The target is a PepSY domain-containing protein from Thermotogota.

Target sequence: MLLLLALMSTYSLSLVREASIVLHLRLENTLKYITVESALKVLAFSRDHQKPVELELNGYLLKTYKDGNKWYIKIEKDGIREIYSE

Starting antibody Fv, numbered sequentially along each chain: VH: EVQLLESGGGLVQPGGSLRLSCAASGFTFSDSRMSWVRQAPGKGLEWVSSISAIEGRTYYADSVKGRFTISRDNSKNTLYLQMNSLRAEDTAVYYCARLRVLGINPFNEKPVWGQGTTVTVSS VL: QAVLTQPASLSASPGASASLTCTLRSGLNVSADDIYWYQQKPGSPPQYLLRYYSDEYKQQGSGVPSRFSGSKDASANAGILLISGLQSEDEADYYCMILLSHASVFGGGTKLTVL

A model of the two together, with the target as the first chain:
């Protein structure tokens, strides 16, 4: 009886933890997707106006820059960098 | 004219607490990412903490995580650093700084440093 | 392994040039970052000298003479602060900085002595 109740309580806590992890991962992925979409618009703005832009969005740091004749955007969060170009 | 003025430094015993303030003027404080940087006697510059503008996200050096809390009051144009569980190695001059300029064409504005306030942690 | 490495000291004669290096650790690429430079004299806060990304995207600090300039050496993975026409008032500590994610990372500093 006691062992079965302990196992059931452990499984209930595990299910709550797994559901919370999945929701958190889905939110993080959604915020990243929205941030990347916004970053591509910022990149287009920098290209069209020939001006660098630095922004903070959803915990991401966004920076556009020109290298050669091409514009790039760097996106950073928690030490991870991603670079996109047109 | 952009200015940053720190206050609240002093002598405190190990394990004690202290709150630093930084009064900002000459720029739109609420739009600016703000930082604390410290310098121990005879040593180099060490980044301590930063706070983002709009979302108020906070970031800390590993050496101060869990002990220090950065905050801001945009209505008073003031940055704060709450320092708890102070140790001898926290002895330093503490600088308020705007180290990153955000926006369109960030090369039009410049980093700014305050004059510093001295914190001494000693028995 | 330190994120930014600067030589501890450097000496040069008045009127000469000094080249101060700021080397990024492996895994970072100097071409992707702005390199910020600060001057600090004893008893004073740091003062902003310049920011260098490229010859097209750079910034001089207020009142900083044009004899202070920035560049990059990609083969050494380093930012460079060049001080030409050295004067006695250039004797100071010099720090480089990068913005790495949400941290502001400083080099250990170089003490420049003008003999």
């Amino acid at each position: 009886m006691l062992l079965l109740l302990a196992l059931m309580s452990t499984y209930s806590l595990s299910l709550v933890r797994e559901a919370s992890i999945v929701l958190h991962l889905r939110l993080e992925n959604t915020l990243k997707y929205i941030t990347v979409e916004s970053a591509l618009k910022v990149l287009a703005f920098s290209r069209d106006h020939q001006k660098p832009v630095e922004l903070e969005l959803n915990g991401y740091l966004l920076k556009t820059y020109k290298d050669g004749n091409k514009w790039y955007i760097k996106i950073e969060k928690d030490g991870i960098r991603e670079i996109y170009s047109e | 004219e952009v200015q940053l003025l720190e206050s609240g430094g002093g002598l405190v015993q190990p394990g004690g607490s202290l709150r630093l303030s930084c009064a900002a003027s000459g720029f739109t404080f609420s739009d600016s990412r703000m930082s604390w940087v410290r310098q121990a006697p005879g040593k180099g510059l060490e980044w301590v903490s930063s706070i983002s503008a709009i979302e108020g996200r906070t970031y800390y050096a590993d050496s101060v995580k869990g002990r220090f809390t950065i905050s801001r009051d945009n209505s008073k144009n003031t940055l704060y650093l709450q320092m708890n569980s102070l140790r001898a190695e926290d002895t330093a001059v503490y600088y308020c700084a705007r180290l990153r300029v955000l926006g369109i064409n960030p090369f039009n504005e410049k980093p700014v440093w305050g004059q510093g306030t001295t914190v001494t942690v000693s028995s | 392994q330190a994120v930014l490495t600067q030589p501890a000291s450097l000496s040069a004669s008045p009127g000469a040039s000094a080249s101060l290096t700021c080397t990024l650790r492996s895994g970072l690429n100097v071409s992707a970052d702005d390199i910020y430079w600060y001057q600090q004299k004893p008893g004073s806060p740091p003062q902003y000298l310049l920011r260098y990304y490229s010859d097209e995207y750079k910034q001089q600090g207020s009142g900083v003479p044009s004899r202070f300039s920035g560049s990059k050496d990609a083969s050494a993975n380093a930012g460079i602060l060049l001080i030409s026409g050295l004067q006695s008032e250039d004797e100071a500590d010099y720090y480089c900085m990068i913005l790495l994610s949400h941290a502001s990372v400083f080099g250990g500093g170089t003490k420049l002595t003008v003999l």

All structures here are computer models, and the effects on binding are predicted from them rather than measured.

## Design 1: L:Tyr53

The first swap puts glutamine in place of L:Tyr53, a CDR-L2 residue resting against the target's Tyr65. (H: and L: mark the binder's heavy and light chains; target residues have no prefix.) In the prediction, the swap appears to boost binding greatly.

Glutamine keeps the Tyr65 contact. Nearby, L:Ala32 now meets Tyr65, L:Glu56 forms a salt bridge with Lys66, and L:Tyr57 hydrogen-bonds to the Gln50 backbone, although some contacts elsewhere lapse. The slimmer side chain may let the light chain settle more closely. This becomes the best design so far.

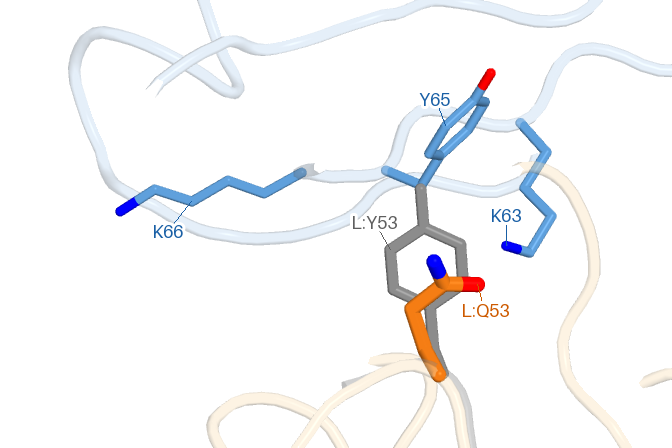
Glutamine (orange) in place of L:Tyr53 (gray, overlaid on the new pose), with the target's Lys63, Tyr65 and Lys66 in blue. These views use one predicted model apiece and draw its polar contacts as dashes; the text follows the consensus of the predictions, so the two can differ.

## Design 2: L:Ala32 and L:Tyr57

Serine goes in place of L:Ala32, which touches Tyr65 and bonds through its backbone to Lys74. Phenylalanine goes in place of L:Tyr57, which lies against Pro52, Lys66 and Trp71 besides bonding to Gln50. With both swaps, the binder is predicted to hold the target about as tightly.

Serine adds a hydrogen bond to Arg81, while phenylalanine keeps the packing but loses the Gln50 bond. The ring may matter more than its hydroxyl, though the swaps could offset each other. Neither is kept.

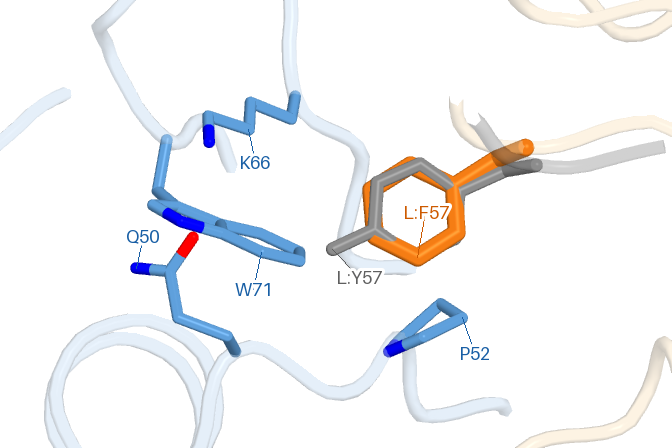
Phenylalanine in place of L:Tyr57, beside Gln50, Pro52, Lys66 and Trp71.

## Design 3: H:Ser32

Alanine goes in place of H:Ser32, a CDR-H1 residue with no stable target contact. This probably leaves predicted binding about where it was. Alanine does not engage the target either, and serine stays.

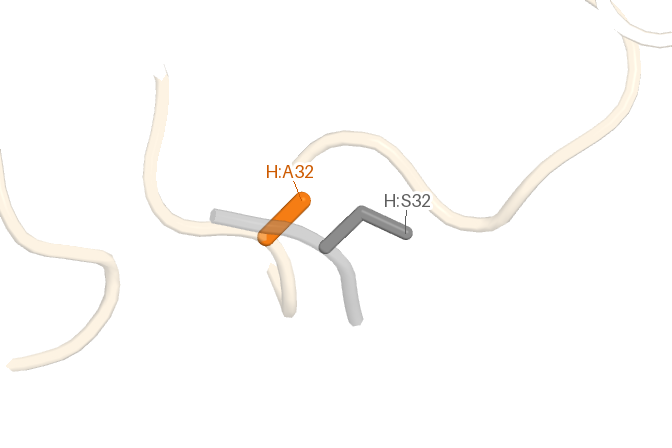
Alanine in place of H:Ser32, with no target residue close enough to draw.

## Design 4: H:Lys110

Leucine goes in place of H:Lys110, in CDR-H3 but without a lasting hold on the target. Predicted binding after the swap is tentatively unchanged. Leucine also finds no partner, so the charge here seems unimportant to the interface. Lysine stays.

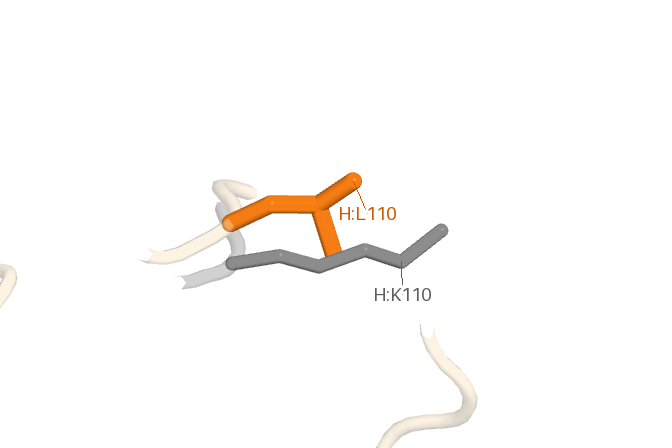
Leucine in place of H:Lys110, with no target residue nearby.

## Design 5: L:Ala32 and L:Ser101

This design has leucine in place of L:Ala32, beside Tyr65 and Lys74, and aspartate in place of L:Ser101, whose backbone in CDR-L3 bonds to Glu76. The variant shows reduced binding in the model.

Yet contacts grow: leucine reaches Ile83, aspartate touches Lys77 and bonds to the backbone of Asp78 and Gly79, and L:Gln53 bonds to Lys63. A negative charge near Glu76 and Asp78 may be costly, or leucine may crowd its site; the pair cannot tell us which. Both are dropped.

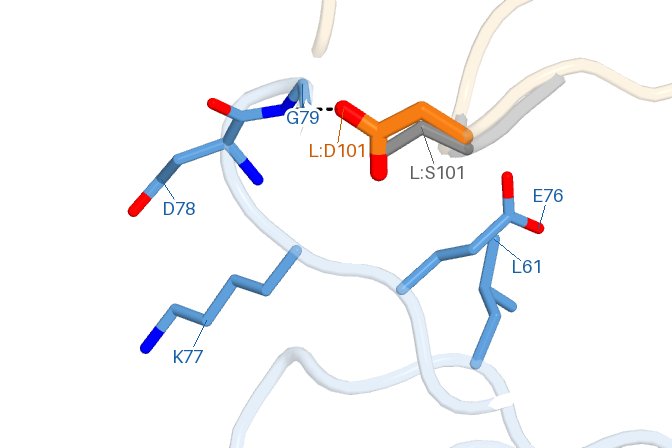
Aspartate in place of L:Ser101, beside Leu61, Glu76, Lys77, Asp78 and Gly79.

## Design 6: L:Leu99

Next comes isoleucine in place of L:Leu99, a CDR-L3 residue that only grazes Lys74, Glu76 and Arg81. The predicted call is that it reduces binding.

Isoleucine brushes Leu61, Glu76 and Arg81. H:Arg100 loses its contact with Leu61, while hydrogen bonds to Glu56 and Gly79 appear elsewhere. Branching nearer the backbone might disturb the loop, but the contacts give no clear explanation. The swap is discarded.

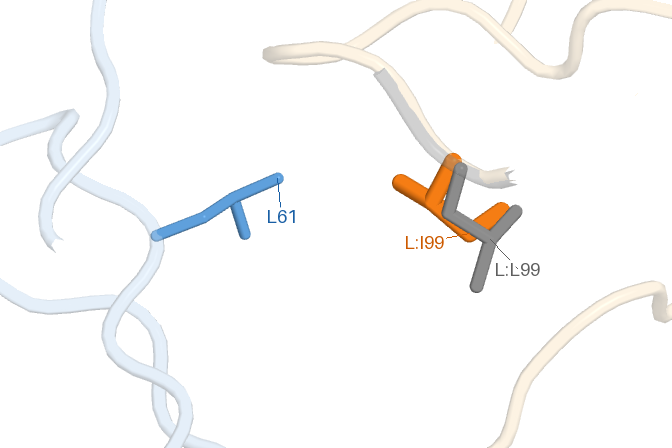
Isoleucine in place of L:Leu99, near Leu61.

## Design 7: H:Gly103 and H:Ile104

In CDR-H3, tyrosine goes in place of H:Gly103, which pairs backbone to backbone with Glu54, and valine in place of H:Ile104, which leans on Phe45 in a target helix. In the prediction, these swaps appear to compromise binding severely.

The backbone bond and Phe45 contact vanish, H:Leu102 leaves Glu54, and H:Pro106 leaves Pro52. Glycine may allow a close approach to the target's strand that tyrosine prevents, though the shorter valine could share the blame. Neither is kept.

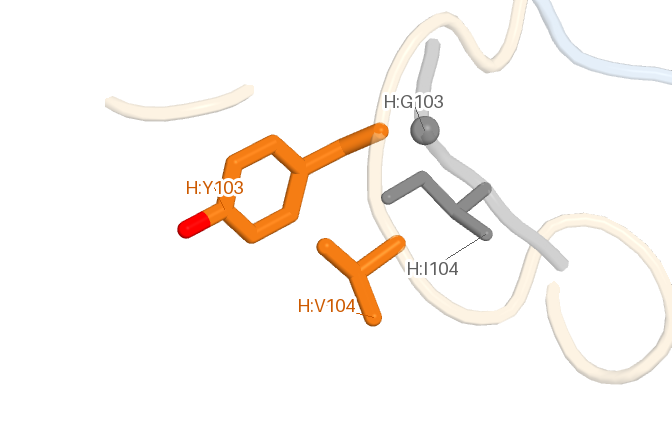
Tyrosine in place of H:Gly103 and valine in place of H:Ile104, with the old binder overlaid on the new pose and no target residue close enough to draw.

## Design 8: H:Phe107 and L:Leu99

Tyrosine goes in place of H:Phe107, which sits against Pro52, and asparagine in place of L:Leu99, at the fringe of Lys74, Glu76 and Arg81. With these swaps, the binder is predicted to hold the target more tightly.

Both positions keep their contacts. Elsewhere, H:Leu102 reaches Leu61, L:Gln53 bonds to Lys63, and L:Ser101 bonds to the Gly79 backbone. Polar asparagine may suit its charged surroundings better than leucine or isoleucine, but neither swap can be credited alone. Both join L:Gln53 in the best design so far.

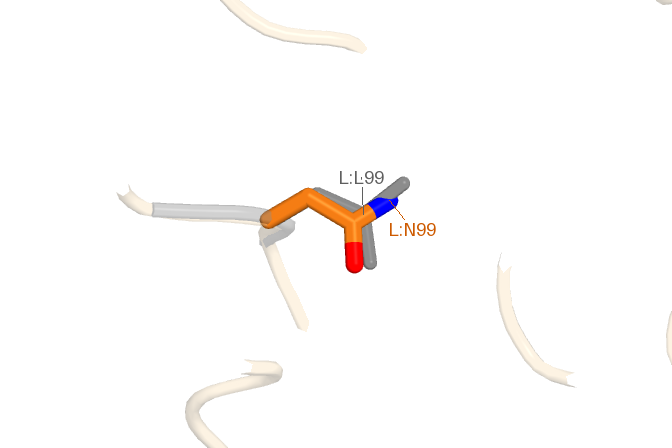
Asparagine in place of L:Leu99, with no target residue close enough to draw.

## Design 9: L:Tyr57

Asparagine goes in place of L:Tyr57, the CDR-L2 residue contacting Gln50, Pro52, Lys66 and Trp71. This probably leaves the modelled binder holding the target far less tightly.

Asparagine keeps none of these contacts, and the salt bridge from L:Arg51 to Glu54 also goes. A short polar side chain presumably cannot cover the largely nonpolar surface that a ring does. Tyrosine stays.

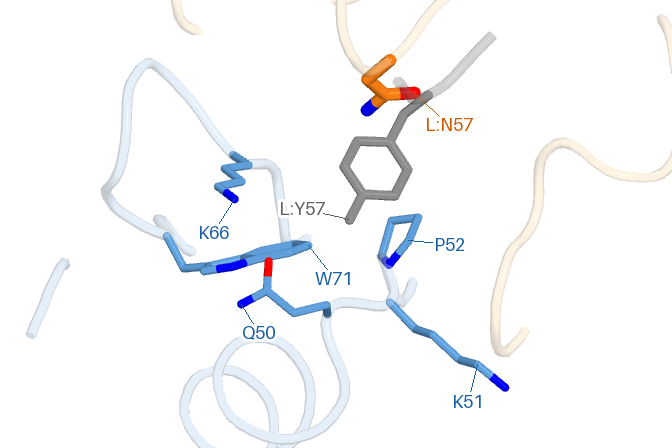
Asparagine in place of L:Tyr57, with Gln50, Lys51, Pro52, Lys66 and Trp71.

## Design 10: L:Asp34 and L:Arg51

Arginine goes in place of L:Asp34, which pairs with Lys63 but lies near the like-charged Glu54. Histidine goes in place of L:Arg51, the framework residue bridging to Glu54. Predicted binding after these swaps is sharply reduced.

The new arginine takes over Glu54, but histidine makes no stable contact, and Lys63 loses both its salt bridge and its bond to L:Gln53. Replacing the lysine's acidic partner with a positive charge is a plausible cost, as is removing L:Arg51. Both swaps are dropped.

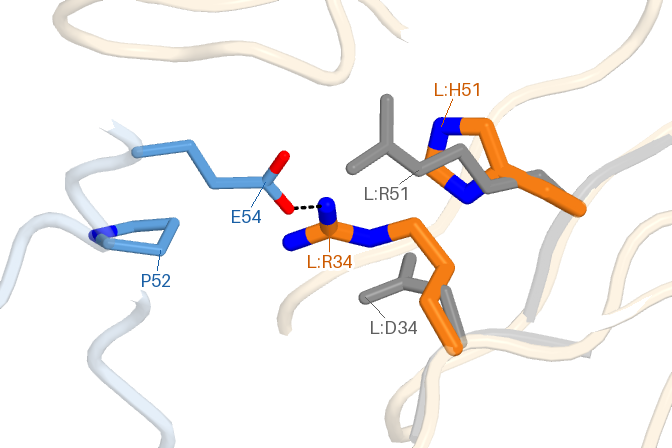
Arginine in place of L:Asp34 and histidine in place of L:Arg51, near Pro52 and Glu54, with the old binder overlaid on the new pose.

## Design 11: L:Asp34

Glutamate goes in place of L:Asp34, the CDR-L1 acid beside Lys63 and Glu54. This variant shows essentially unchanged binding in the model.

Glutamate preserves the Lys63 salt bridge, although L:Arg51 loses its bridge and L:Gln53 its hydrogen bond. Either acid seems adequate, and those lost links appear dispensable here. Aspartate stays.

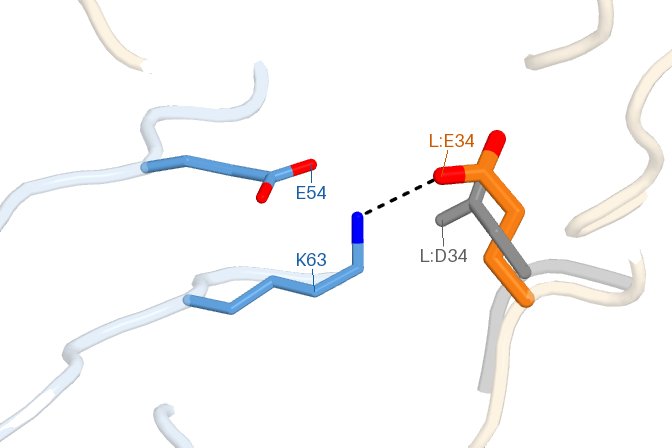
Glutamate in place of L:Asp34, beside Glu54 and Lys63.

## Design 12: L:Leu28

Now consider isoleucine in place of L:Leu28, a CDR-L1 residue just brushing Arg81. The predicted call is no real change in binding. Isoleucine makes the same faint contact, probably too marginal for shape to matter, and is not kept.

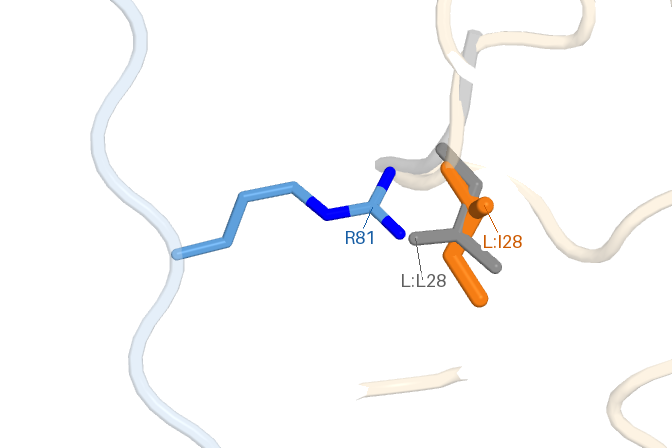
Isoleucine in place of L:Leu28, near Arg81.

## Design 13: L:Leu100

Histidine goes in place of L:Leu100, which skims Glu76 and Arg81 from CDR-L3. In the prediction, the swap appears neutral. Histidine engages them no more closely, suggesting a peripheral position, and H:Leu102 slips off Leu61 without evident cost. Leucine stays.

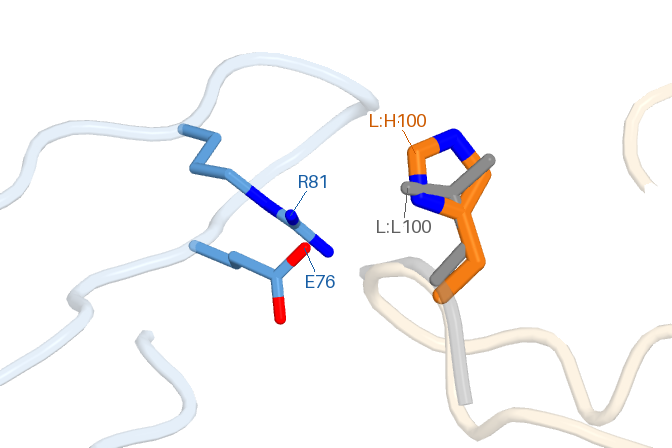
Histidine in place of L:Leu100, near Glu76 and Arg81.

## Design 14: L:Ser31

Phenylalanine goes in place of L:Ser31, a CDR-L1 residue in glancing contact with Tyr65 and Asp67. With it, the binder is expected to hold the target about as tightly.

The ring settles against Asp67, and L:Asp34 presses against Lys63. A carboxylate probably offers a hydrophobic ring little reward. Serine stays.

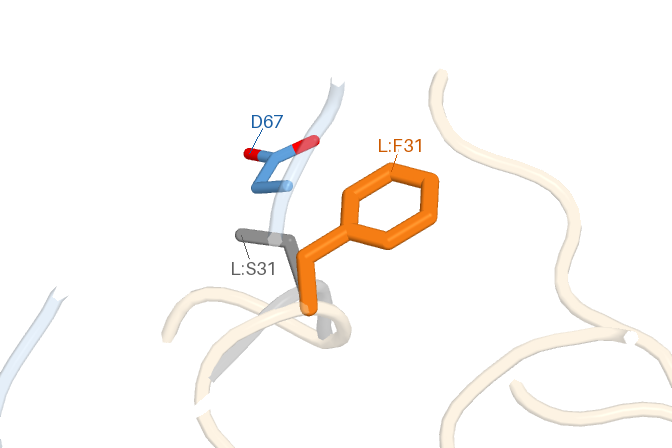
Phenylalanine in place of L:Ser31, beside Asp67.

## Design 15: L:Arg51

Tyrosine goes in place of L:Arg51, a salt-bridge partner of Glu54. This probably leaves the modelled binder holding the target less tightly.

Tyrosine finds no lasting contact. H:Leu102 leaves Leu61 and L:Gln53 loses its Lys63 bond, although the heavy chain gains other contacts. Design 11 loses the same salt bridge harmlessly, so arginine's value may lie more broadly in its fit or in its positive charge near Glu54 and L:Asp34. Arginine stays.

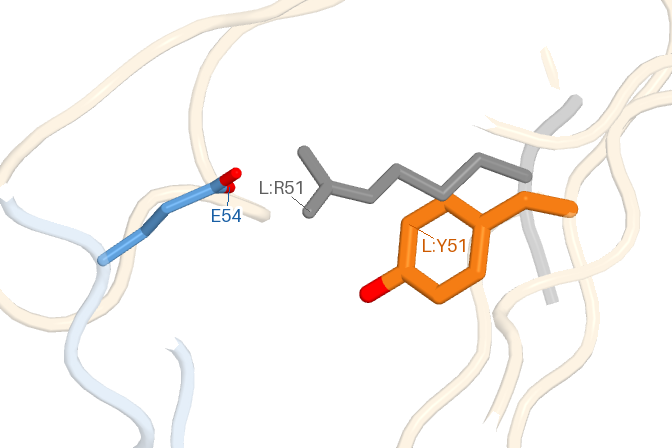
Tyrosine in place of L:Arg51, near Glu54.

## Design 16: H:Ile54 and L:Tyr57

Lysine goes in place of H:Ile54, which grazes Glu56 from CDR-H2, and leucine in place of L:Tyr57, against Gln50, Pro52, Lys66 and Trp71. Predicted binding after these swaps is reduced.

Lysine forms no stable pair with Glu56. Leucine keeps Pro52 and Lys66 and adds Tyr65, but loses Trp71 and Gln50, while L:Ala32 comes off Tyr65. This fits a preference for a ring at L:57, although lysine may contribute. Neither is kept.

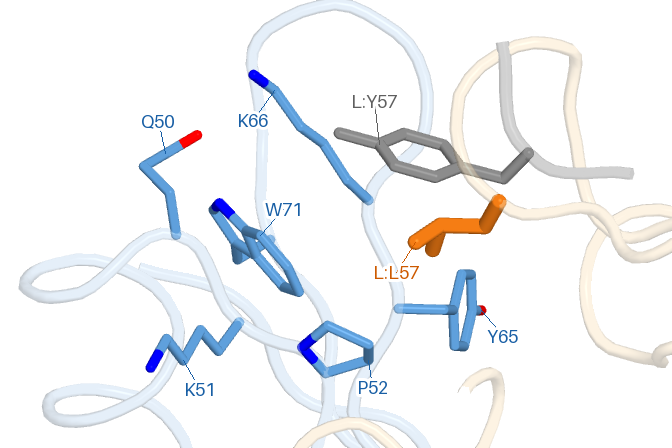
Leucine in place of L:Tyr57, with Gln50, Pro52, Tyr65, Lys66 and Trp71.

## Design 17: L:Ser31 and L:Arg51

Isoleucine goes in place of L:Ser31, at the edge of Tyr65 and Asp67, and tyrosine in place of L:Arg51, paired with Glu54. The variant shows reduced binding in the model.

Isoleucine rests on Asp67, tyrosine again lacks a partner, and H:Pro106 leaves Glu54. Since tyrosine alone gives a similar result in design 15, it is the likelier cause. Both are dropped.

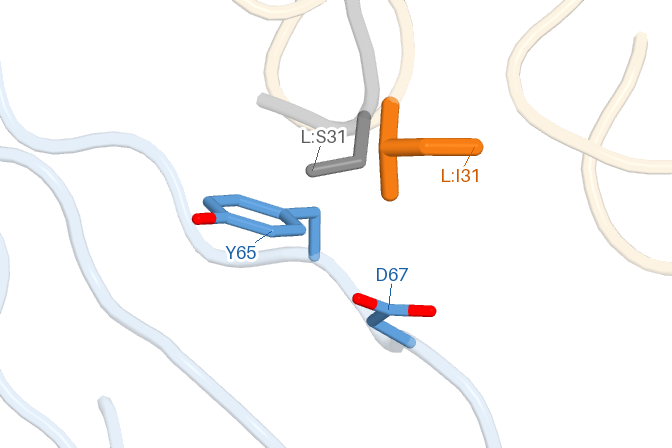
Isoleucine in place of L:Ser31, beside Tyr65 and Asp67.

## What the predictions favor

The best design overall is design 8, carrying L:Gln53, H:Tyr107 and L:Asn99, and it is predicted to bind far better than the start.

Its sequence: VH: EVQLLESGGGLVQPGGSLRLSCAASGFTFSDSRMSWVRQAPGKGLEWVSSISAIEGRTYYADSVKGRFTISRDNSKNTLYLQMNSLRAEDTAVYYCARLRVLGINPYNEKPVWGQGTTVTVSS VL: QAVLTQPASLSASPGASASLTCTLRSGLNVSADDIYWYQQKPGSPPQYLLRYQSDEYKQQGSGVPSRFSGSKDASANAGILLISGLQSEDEADYYCMINLSHASVFGGGTKLTVL

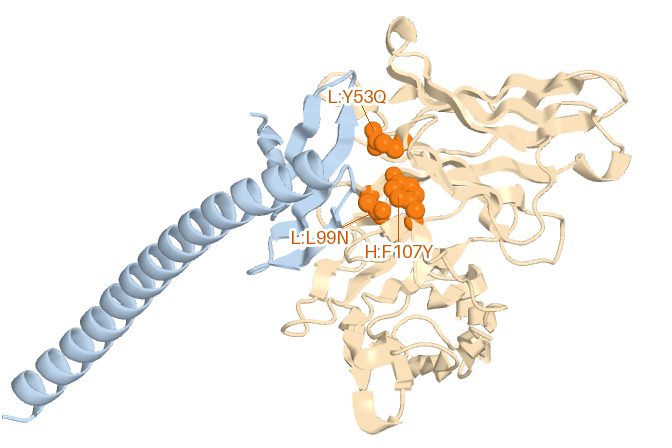
The final complex, with the target pale blue, the binder pale orange and the changed side chains as orange spheres.

The predictions favor a CDR-H3 lying close along the target, with H:Gly103 and H:Asn105 bonding backbone to backbone with Glu54 and Pro52, hydrophobic H:Ile104 on Phe45, and a ring at H:107 on Pro52. In the light chain, they favor glutamine at L:53, beside Lys63 and Tyr65, and an aromatic side chain at L:57 spanning Pro52, Lys66 and Trp71. Asparagine at L:99 is supported only together with H:Tyr107.

Matched charges complete the modelled interface: an acid at L:34 for Lys63, L:Arg51 and H:Arg100 for Glu54, L:Asp33 for Lys74 and Arg81, L:Glu56 for Lys66, and H:Arg33 for Glu56. Of these, only L:34 and L:51 are tested by swaps.

The predictions argue against losing the L:57 ring or L:Arg51, placing isoleucine at L:99, and, on evidence from paired swaps, remodelling H:103 and H:104, reversing the L:34 charge, or combining bulk at L:32 with an acid at L:101. Extra contact at the rim brings no predicted gain by itself.